# Mutating a minibinder against a Pseudoclavibacter cation transporter

The starting design was a helical, 92-residue minibinder set against a cation transporter from an unclassified Pseudoclavibacter. All structures and binding effects here were computed, not measured.

Target sequence: MPMTSANTAPSRLRLILHVPDGLPEAAEVQRLRSAVDSLPGVSAAQVRTGHMQLDGTPVVTVDYSSVGPATPVDSLTGILAAIRSILDDRVESISVDQDPAK

Starting design: SEEEAAERLLAELLALAAELGASLEDEERERYTNYFSREFERIARRGGDRVLEEIEEVLEEELSAEEKYRRIERILDRGLKEVAREEREERR

Predicted structure:
């Protein structure tokens, strides 16, 4: 049963940040979540740590709902800037996934 | 600044990848956007204005997301080959 009752048809995106030198500390994760959640065009941000199933690489996932059709690139630009501000050069790669299952 | 322009272009590529959604199992595209984020500034500084302009022109065209991605991939691949050739020649 979809719980989307929302009329806005929001897009849910997942950024997967590869951090091979180790997971960030909880304070850094919370700072990233707060920075992302405060960006225009972003709602319901969640930041979590984990490992890739394929090779065990440490990862940080940033999940968010994209709201407002005018700013998807602006929202991503802001998220990328937050990532560089908080994680600096620890992020080796970023991939993106669209998660319509929600 | 050029770092801000590079970040905006990376955001454009990630947005394009998200639009292609069903194709994200293609690890080559994922590896390519990661390569872009790490090496773009190096490439842009050597041939950069032309590379940036070509990518921007593709993004503004009325093409499918898949066609845009293929053209951008080709532009980046060509630019990387040019940079590598120029670096080799400078060492002689």
């Amino acid at each position: 049963m979809p719980m989307t009752s929302a009329n806005t048809a929001p897009s849910r995106l997942r950024l997967i940040l590869h951090v091979p030198d180790g997971l960030p500390e909880a304070a850094e994760v919370q700072r990233l979540r707060s920075a992302v959640d405060s960006l225009p065009g972003v709602s319901a941000a969640q930041v979590r740590t984990g490992h890739m199933q394929l090779d065990g690489t440490p990862v940080v996932t940033v999940d968010y709902s994209s709201v407002g059709p005018a700013t998807p690139v602006d929202s991503l630009t802001g998220i990328l800037a937050a990532i560089r501000s908080i994680l600096d050069d620890r992020v080796e790669s970023i991939s993106v996934d669209q998660d319509p299952a929600k | 600044s050029e770092e801000e322009a590079a970040e905006r272009l990376l955001a454009e590529l990630l947005a394009l990848a998200a639009e292609l959604g069903a194709s994200l199992e293609d690890e080559e595209r994922e590896r390519y956007t990661n390569y872009f984020s790490r090496e773009f500034e190096r490439i842009a500084r050597r041939g950069g204005d032309r590379v940036l302009e070509e990518i921007e022109e593709v993004l503004e065209e009325e093409l499918s997301a898949e066609e845009k991605y293929r053209r951008i991939e080709r532009i980046l691949d060509r630019g990387l080959k040019e940079v590598a050739r120029e670096e080799r020649e400078e060492r002689r």

On binder helix 1, Leu10, Ala11, Leu14 and Ala18 covered a largely hydrophobic patch formed by target Leu76, Thr77, Leu80 and Val96, while Glu7 paired with target Arg84. Helix 2 met a target strand, placing Asn34 against target Ser93 and Arg38 against target Glu92. Each step mutated the template, meaning the best binder so far.

## Step 1: Glu7Asn/Arg8Val

Glu7 formed a salt bridge with target Arg84, and Arg8 grazed target Val73 and Thr77. In the model, Glu7Asn/Arg8Val rendered the binder less sticky, and it was dropped. No reliable pose emerged, though losing the charge opposite Arg84 was a plausible cause.

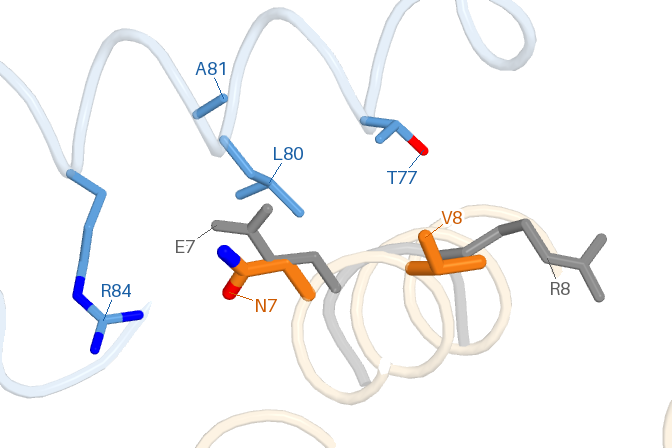
Glu7Asn/Arg8Val near target Thr77 and Arg84, with old side chains gray, new ones orange and target residues blue. Throughout, dashed lines are the polar contacts of just the one model drawn; the description keeps to bonds found in a majority of the models.

## Step 2: Arg8Asn/Ala11Val/Glu27Lys

Ala11 rested on target Leu76 and Thr77, Arg8 made only glancing contact, and Glu27 had no steady partner. The predicted outcome was a loss of affinity, so the template stayed. The variant could not be placed confidently; branched valine may have crowded a site that fitted alanine.

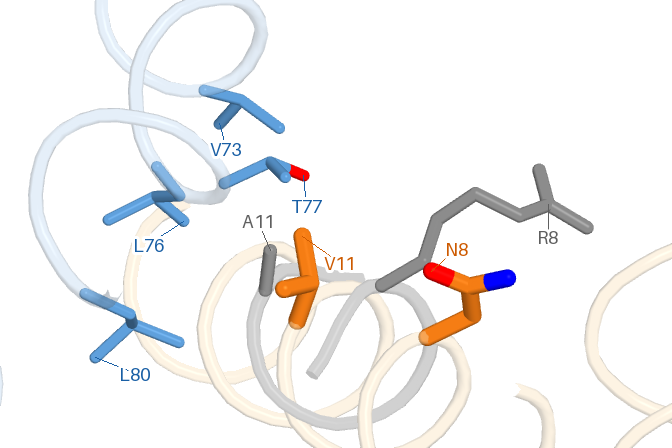
Ala11Val and Arg8Asn near target Val73, Leu76 and Thr77.

## Step 3: Glu7Asp/Ala18Ile

Glu7 paired with target Arg84, and Ala18 touched target Val96. Once Glu7Asp/Ala18Ile was introduced, the modelled interaction strengthened, and this became the template.

Asp7 kept the salt bridge and met target Leu80, while Ile18 reached target Pro10 and Leu13 as well as Val96. Binder Arg8 also gained a salt bridge to target Asp74. Wider hydrophobic coverage with the charge preserved probably helped, although neither mutation was tested alone.

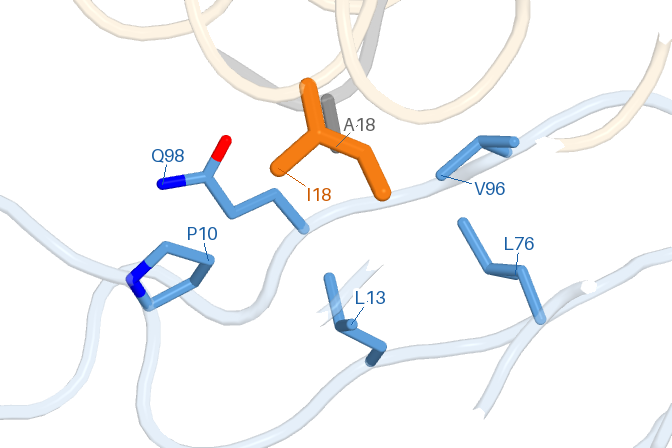
Ala18Ile near target Pro10, Leu13 and Val96.

## Step 4: Asp7His/Asn34Gln

Asp7 paired with target Arg84, and Asn34 hydrogen-bonded to target Ser93. The variant was computed to be strongly affinity-lowering and was discarded. It had no dependable pose. Histidine lacks the negative charge, and the longer glutamine may have misplaced its amide.

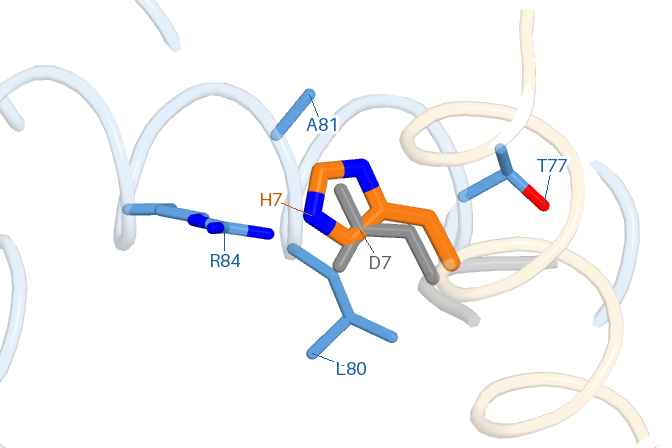
Asp7His near target Leu80 and Arg84.

## Step 5: Gly21Glu/Asn34His

Gly21 brushed target Gln98, and Asn34 bonded to target Ser93. With Gly21Glu/Asn34His, the binder was expected to bind less tightly, so the template stood. The pose shifted, His34 lay against target His18, and binder Ser37 left target Ile94. A poorer fit along the strand seemed the likely reason.

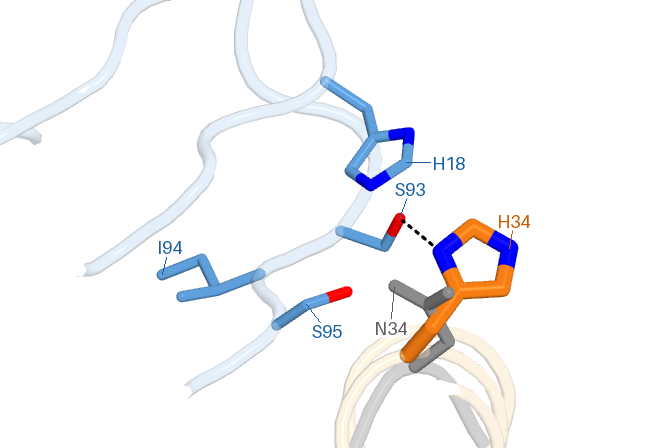
Asn34His near target His18 and Ser93.

## Step 6: Glu3Gly/Leu14Arg/Ile18Ala

Glu3 touched target Arg84, Leu14 lay on target Leu80 and Val96, and Ile18 covered target Pro10, Leu13 and Val96. The mutations rendered the modelled binder far less sticky and were dropped. No trustworthy pose remained. Putting a charge into the hydrophobic patch while trimming other contacts was probably costly.

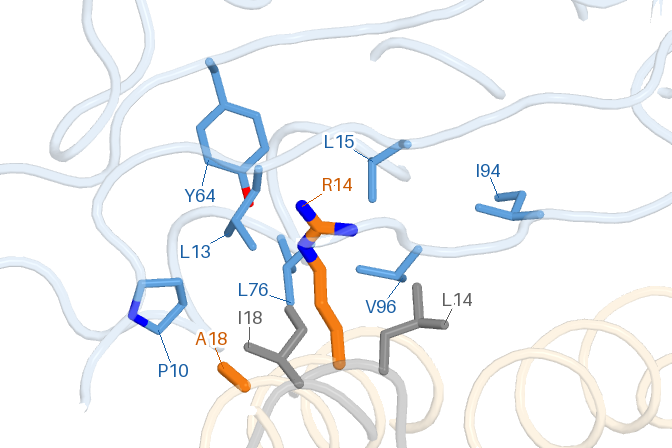
Leu14Arg and Ile18Ala, laid onto the earlier pose, near target Leu13, Leu76 and Val96.

## Step 7: Arg38Lys/Val51Gly

Arg38 now only skimmed target Glu92 and Ser93, and Val51 had no steady target contact. The prediction was essentially no change in affinity, and the template stayed. Lys38 made a backbone hydrogen bond with Glu92, and binder Glu41 paired with target Arg84, but binder Thr33 and Asn34 lost hydrogen bonds. Gains and losses may have cancelled.

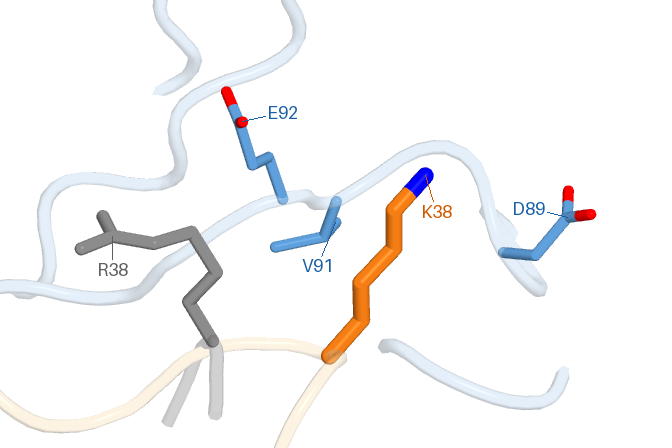
Arg38Lys near target Val91 and Glu92, with the old binder laid onto the new pose.

## Step 8: Leu14Trp/Arg29Leu

Leu14 sat on target Leu80 and Val96, and Arg29 formed a salt bridge with target Asp97. Once both were replaced, the predicted interaction weakened sharply, and the variant was discarded. Its placement was uncertain, but tryptophan's double ring may have been too large for the site.

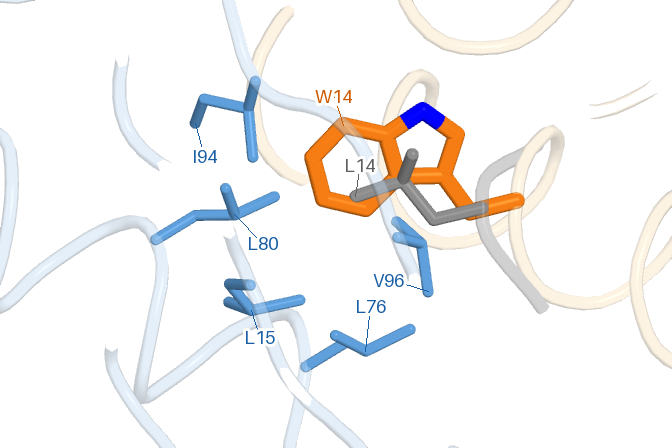
Leu14Trp near target Leu76, Leu80, Ile94 and Val96.

## Step 9: Glu25Gly/Arg29Phe

Loop residue Glu25 had no steady partner, while Arg29 paired with target Asp97. The variant was computed to be roughly affinity-preserving and was not kept. Phe29 leaned on target Val96, suggesting that the salt bridge was dispensable or offset by nonpolar contact.

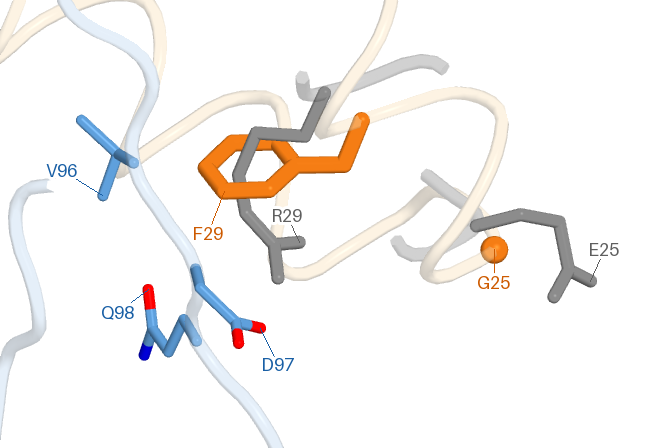
Glu25Gly/Arg29Phe with target Val96, Asp97 and Gln98.

## Step 10: Ala15Met/Glu30Arg/Glu41Leu

Ala15 scarcely reached target Val73 and Leu76. Glu30 touched target Ser95, close to the like-charged Asp97, and Glu41 had no steady contact. With these mutations, the binder was expected to bind much more tightly, and it became the template.

Met15 spread over target Pro72, Val73 and Leu76, Arg30 formed a salt bridge with Asp97, and Leu41 grazed the target strand. Turning repulsion into attraction and filling a hydrophobic gap both plausibly contributed, in unknown shares.

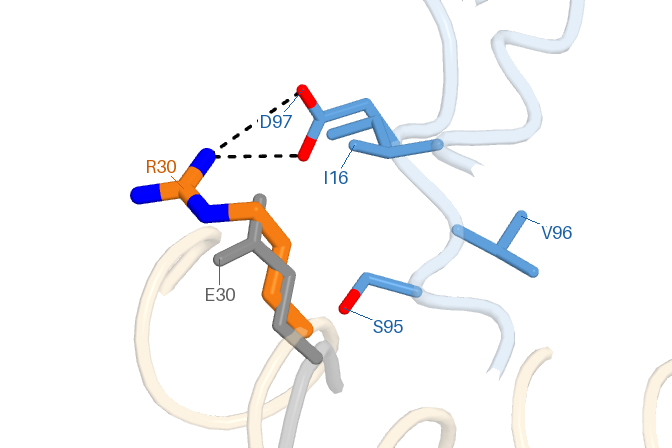
Glu30Arg near target Ser95 and Asp97.

## Step 11: Leu14Phe/Glu25Gly

Leu14 contacted target Leu76, Leu80 and Val96, while Glu25 still lacked a partner. Leu14Phe/Glu25Gly rendered the binder stickier in the prediction, and both mutations were carried forward.

Phe14 kept those contacts and added target Ile94, and binder Arg29 gained a hydrogen bond to the Val96 backbone. Gly25 made no steady contact, so the likelier contributor was phenylalanine, perhaps filling a space too small for tryptophan.

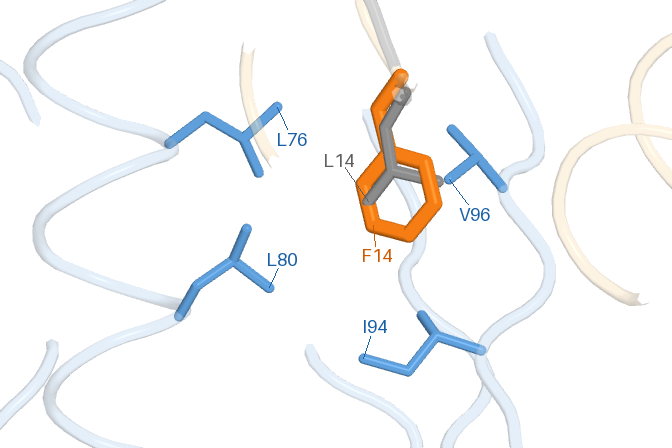
Leu14Phe near target Leu76, Leu80, Ile94 and Val96.

## Step 12: Arg38Lys/Leu80Ala

Arg38 formed a salt bridge with target Glu92 and touched target Ser93; the binder's own Leu80, on helix 4, lay outside the interface. The predicted outcome was about the same affinity, so the template stayed. Lys38 touched both residues without the salt bridge, which apparently mattered little.

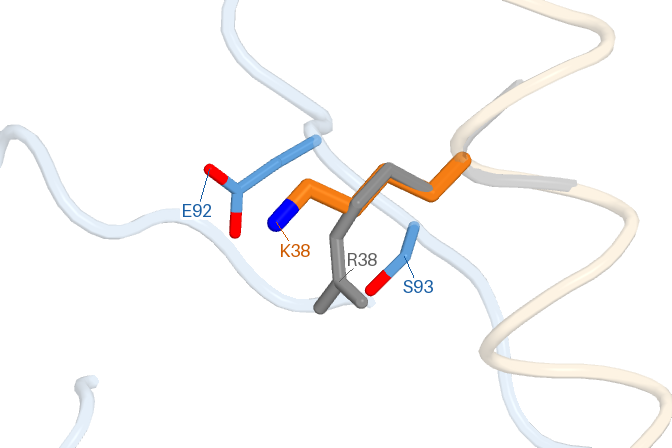
Arg38Lys near target Glu92 and Ser93.

## Step 13: Arg38Lys/Glu61Ser

Arg38 engaged target Glu92 and Ser93, while loop residue Glu61 had no steady target contact. Once Arg38Lys/Glu61Ser was introduced, the modelled interaction persisted essentially unaltered, and the template stood. Lys38 again met both residues, suggesting that either basic side chain served.

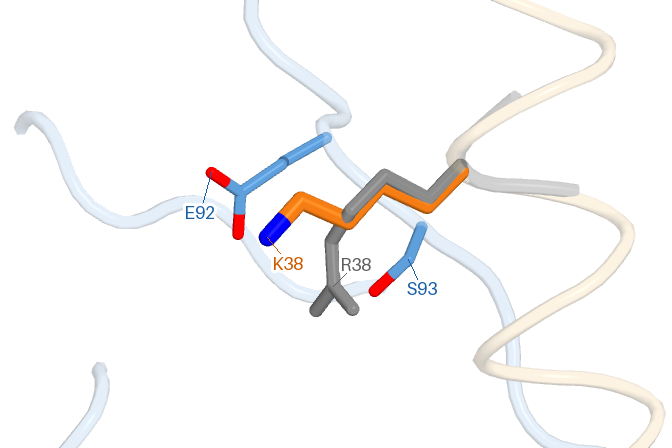
Arg38Lys beside target Glu92 and Ser93.

## Step 14: Gly21Glu/Phe36Leu/Tyr69Leu

None of these residues, on helices 1, 2 and 4 respectively, steadily touched the target. The variant was predicted to be about affinity-preserving and was not adopted. The replacements also stayed clear. Hydrogen bonds gained by binder Arg30 and Asn34 may have balanced contacts lost by Arg29.

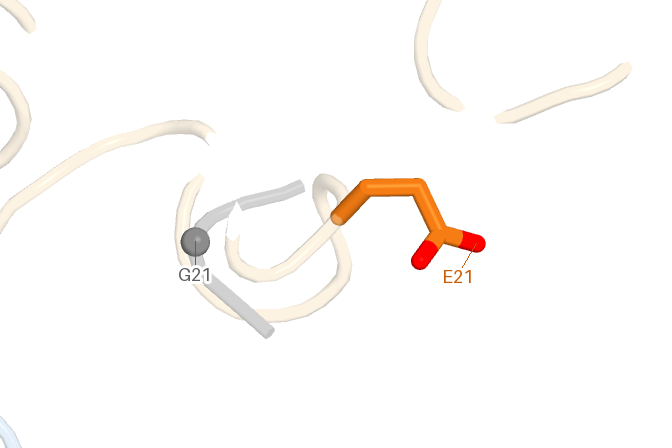
Gly21Glu, with the old binder laid onto the new pose and no target residue close enough to draw.

## Step 15: Ala11Thr/Thr33Lys

Ala11 rested on target Leu76 and Thr77. Thr33 touched target Ser95 and Val96, hydrogen-bonding to the latter's backbone. With Ala11Thr/Thr33Lys, the binder was expected to bind far less tightly, and the pair was dropped.

Thr11 bonded to Thr77, but the pose shifted, Lys33 kept only Ser95, and binder Arg8 lost its contacts. Crowding at position 11, the missing backbone bond, or both could have been responsible.

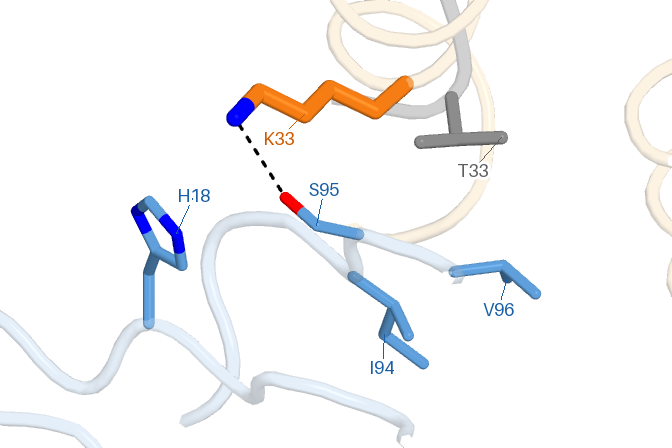
Thr33Lys near target Ser95 and Val96.

## Step 16: Glu28Gly/Arg29Leu

Glu28 had no steady partner, while Arg29 bonded to the backbone of target Val96 and touched target Gln98. The mutations left the modelled binder about as sticky as before and were not kept. Leu29 settled against Val96. This tolerance pointed to tryptophan as the likelier problem in step 8.

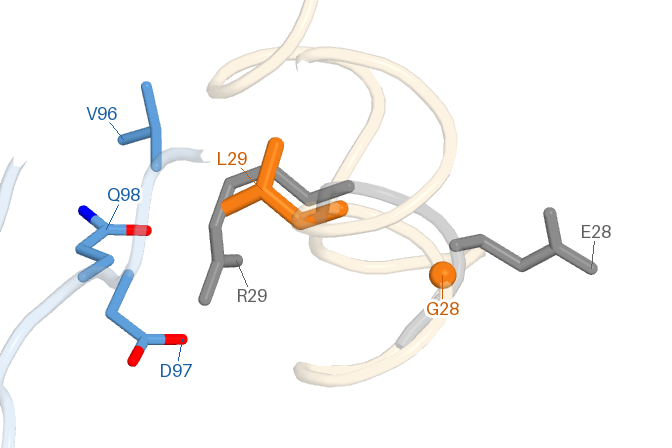
Glu28Gly/Arg29Leu with target Val96, Asp97 and Gln98.

## Step 17: Glu4Lys/Glu12Tyr/Ser37Ala

Glu4 grazed target Arg84, Glu12 grazed target Val73, and Ser37 hydrogen-bonded to the backbone of target Ile94. The predicted outcome was a large loss of affinity, so the template stayed.

Tyr12 lay on Val73, and Ala37 touched target Ser93 and Ile94 without the hydrogen bond. Binder Arg8 lost packing and Arg38 its salt bridge. The missing hydroxyl may have mattered, as may the positive Lys4 near Arg84.

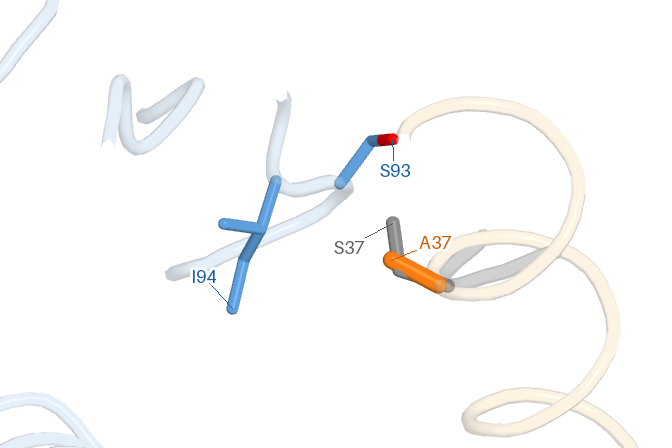
Ser37Ala near target Ser93 and Ile94.

## Step 18: Asn34Val/Ser37Trp

Asn34 hydrogen-bonded to target Ser93, and both Asn34 and Ser37 bonded to the backbone of target Ile94. Once Asn34Val/Ser37Trp was introduced, the computed interaction weakened greatly, and the variant was discarded.

In a shifted pose, Val34 met target Ser95, and Trp37 made broad contact, including target Leu80, Arg84 and Val91. New backbone bonds formed, but binder Arg29 and Thr33 lost their bonds to target Val96. The added bulk probably displaced helix 2 from a better arrangement.

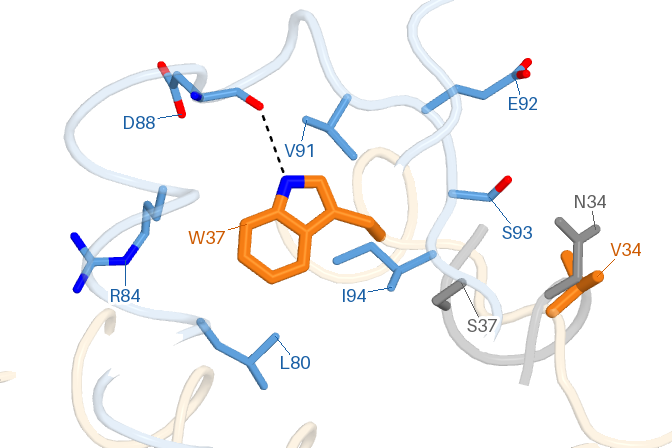
Asn34Val/Ser37Trp near target Leu80, Arg84, Ser93 and Ile94.

## The final design and what the target favors

The best design was the step 11 template, Glu7Asp/Leu14Phe/Ala15Met/Ala18Ile/Glu25Gly/Glu30Arg/Glu41Leu. It was predicted to bind far better than the start, with a confidently modelled interface.

Final design: SEEEAADRLLAELFMLAIELGASLGDEERRRYTNYFSREFLRIARRGGDRVLEEIEEVLEEELSAEEKYRRIERILDRGLKEVAREEREERR

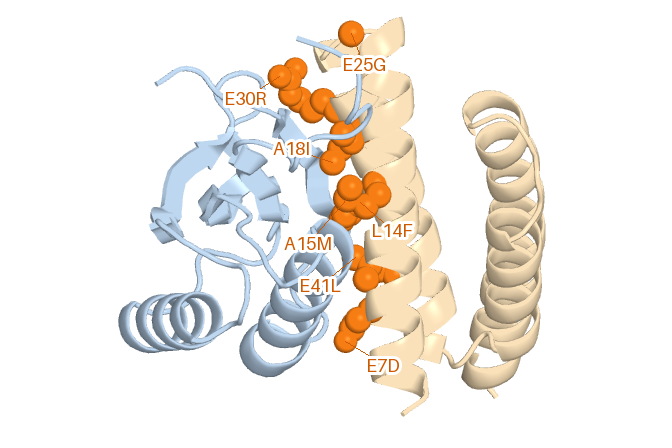
The whole final complex, with the target pale blue, the binder pale orange and side chains that differ from the start as orange spheres.

On binder helix 1, the predictions favored a hydrophobic face sized to the target: Leu10 on target Leu80, a small Ala11, Phe14 among target Leu76, Leu80, Ile94 and Val96, and larger nonpolar residues at 15 and 18. They also favored complementary charges around it, with binder Glu3 and Asp7 facing target Arg84, Arg8 facing target Asp74, and Arg30 facing target Asp97. On helix 2, the compact polar Thr33, Asn34 and Ser37 were preferred for hydrogen bonding along the target strand from Ser93 to Val96. Binder position 29 tolerated hydrophobic residues, and 38 tolerated lysine.

Because mutations came in groups, these preferences remained inferences. The predictions disfavored variants that removed the acid at binder position 7, branched the side chain at 11, put arginine or tryptophan at 14, or replaced the small hydrogen-bonding residues at 33, 34 and 37.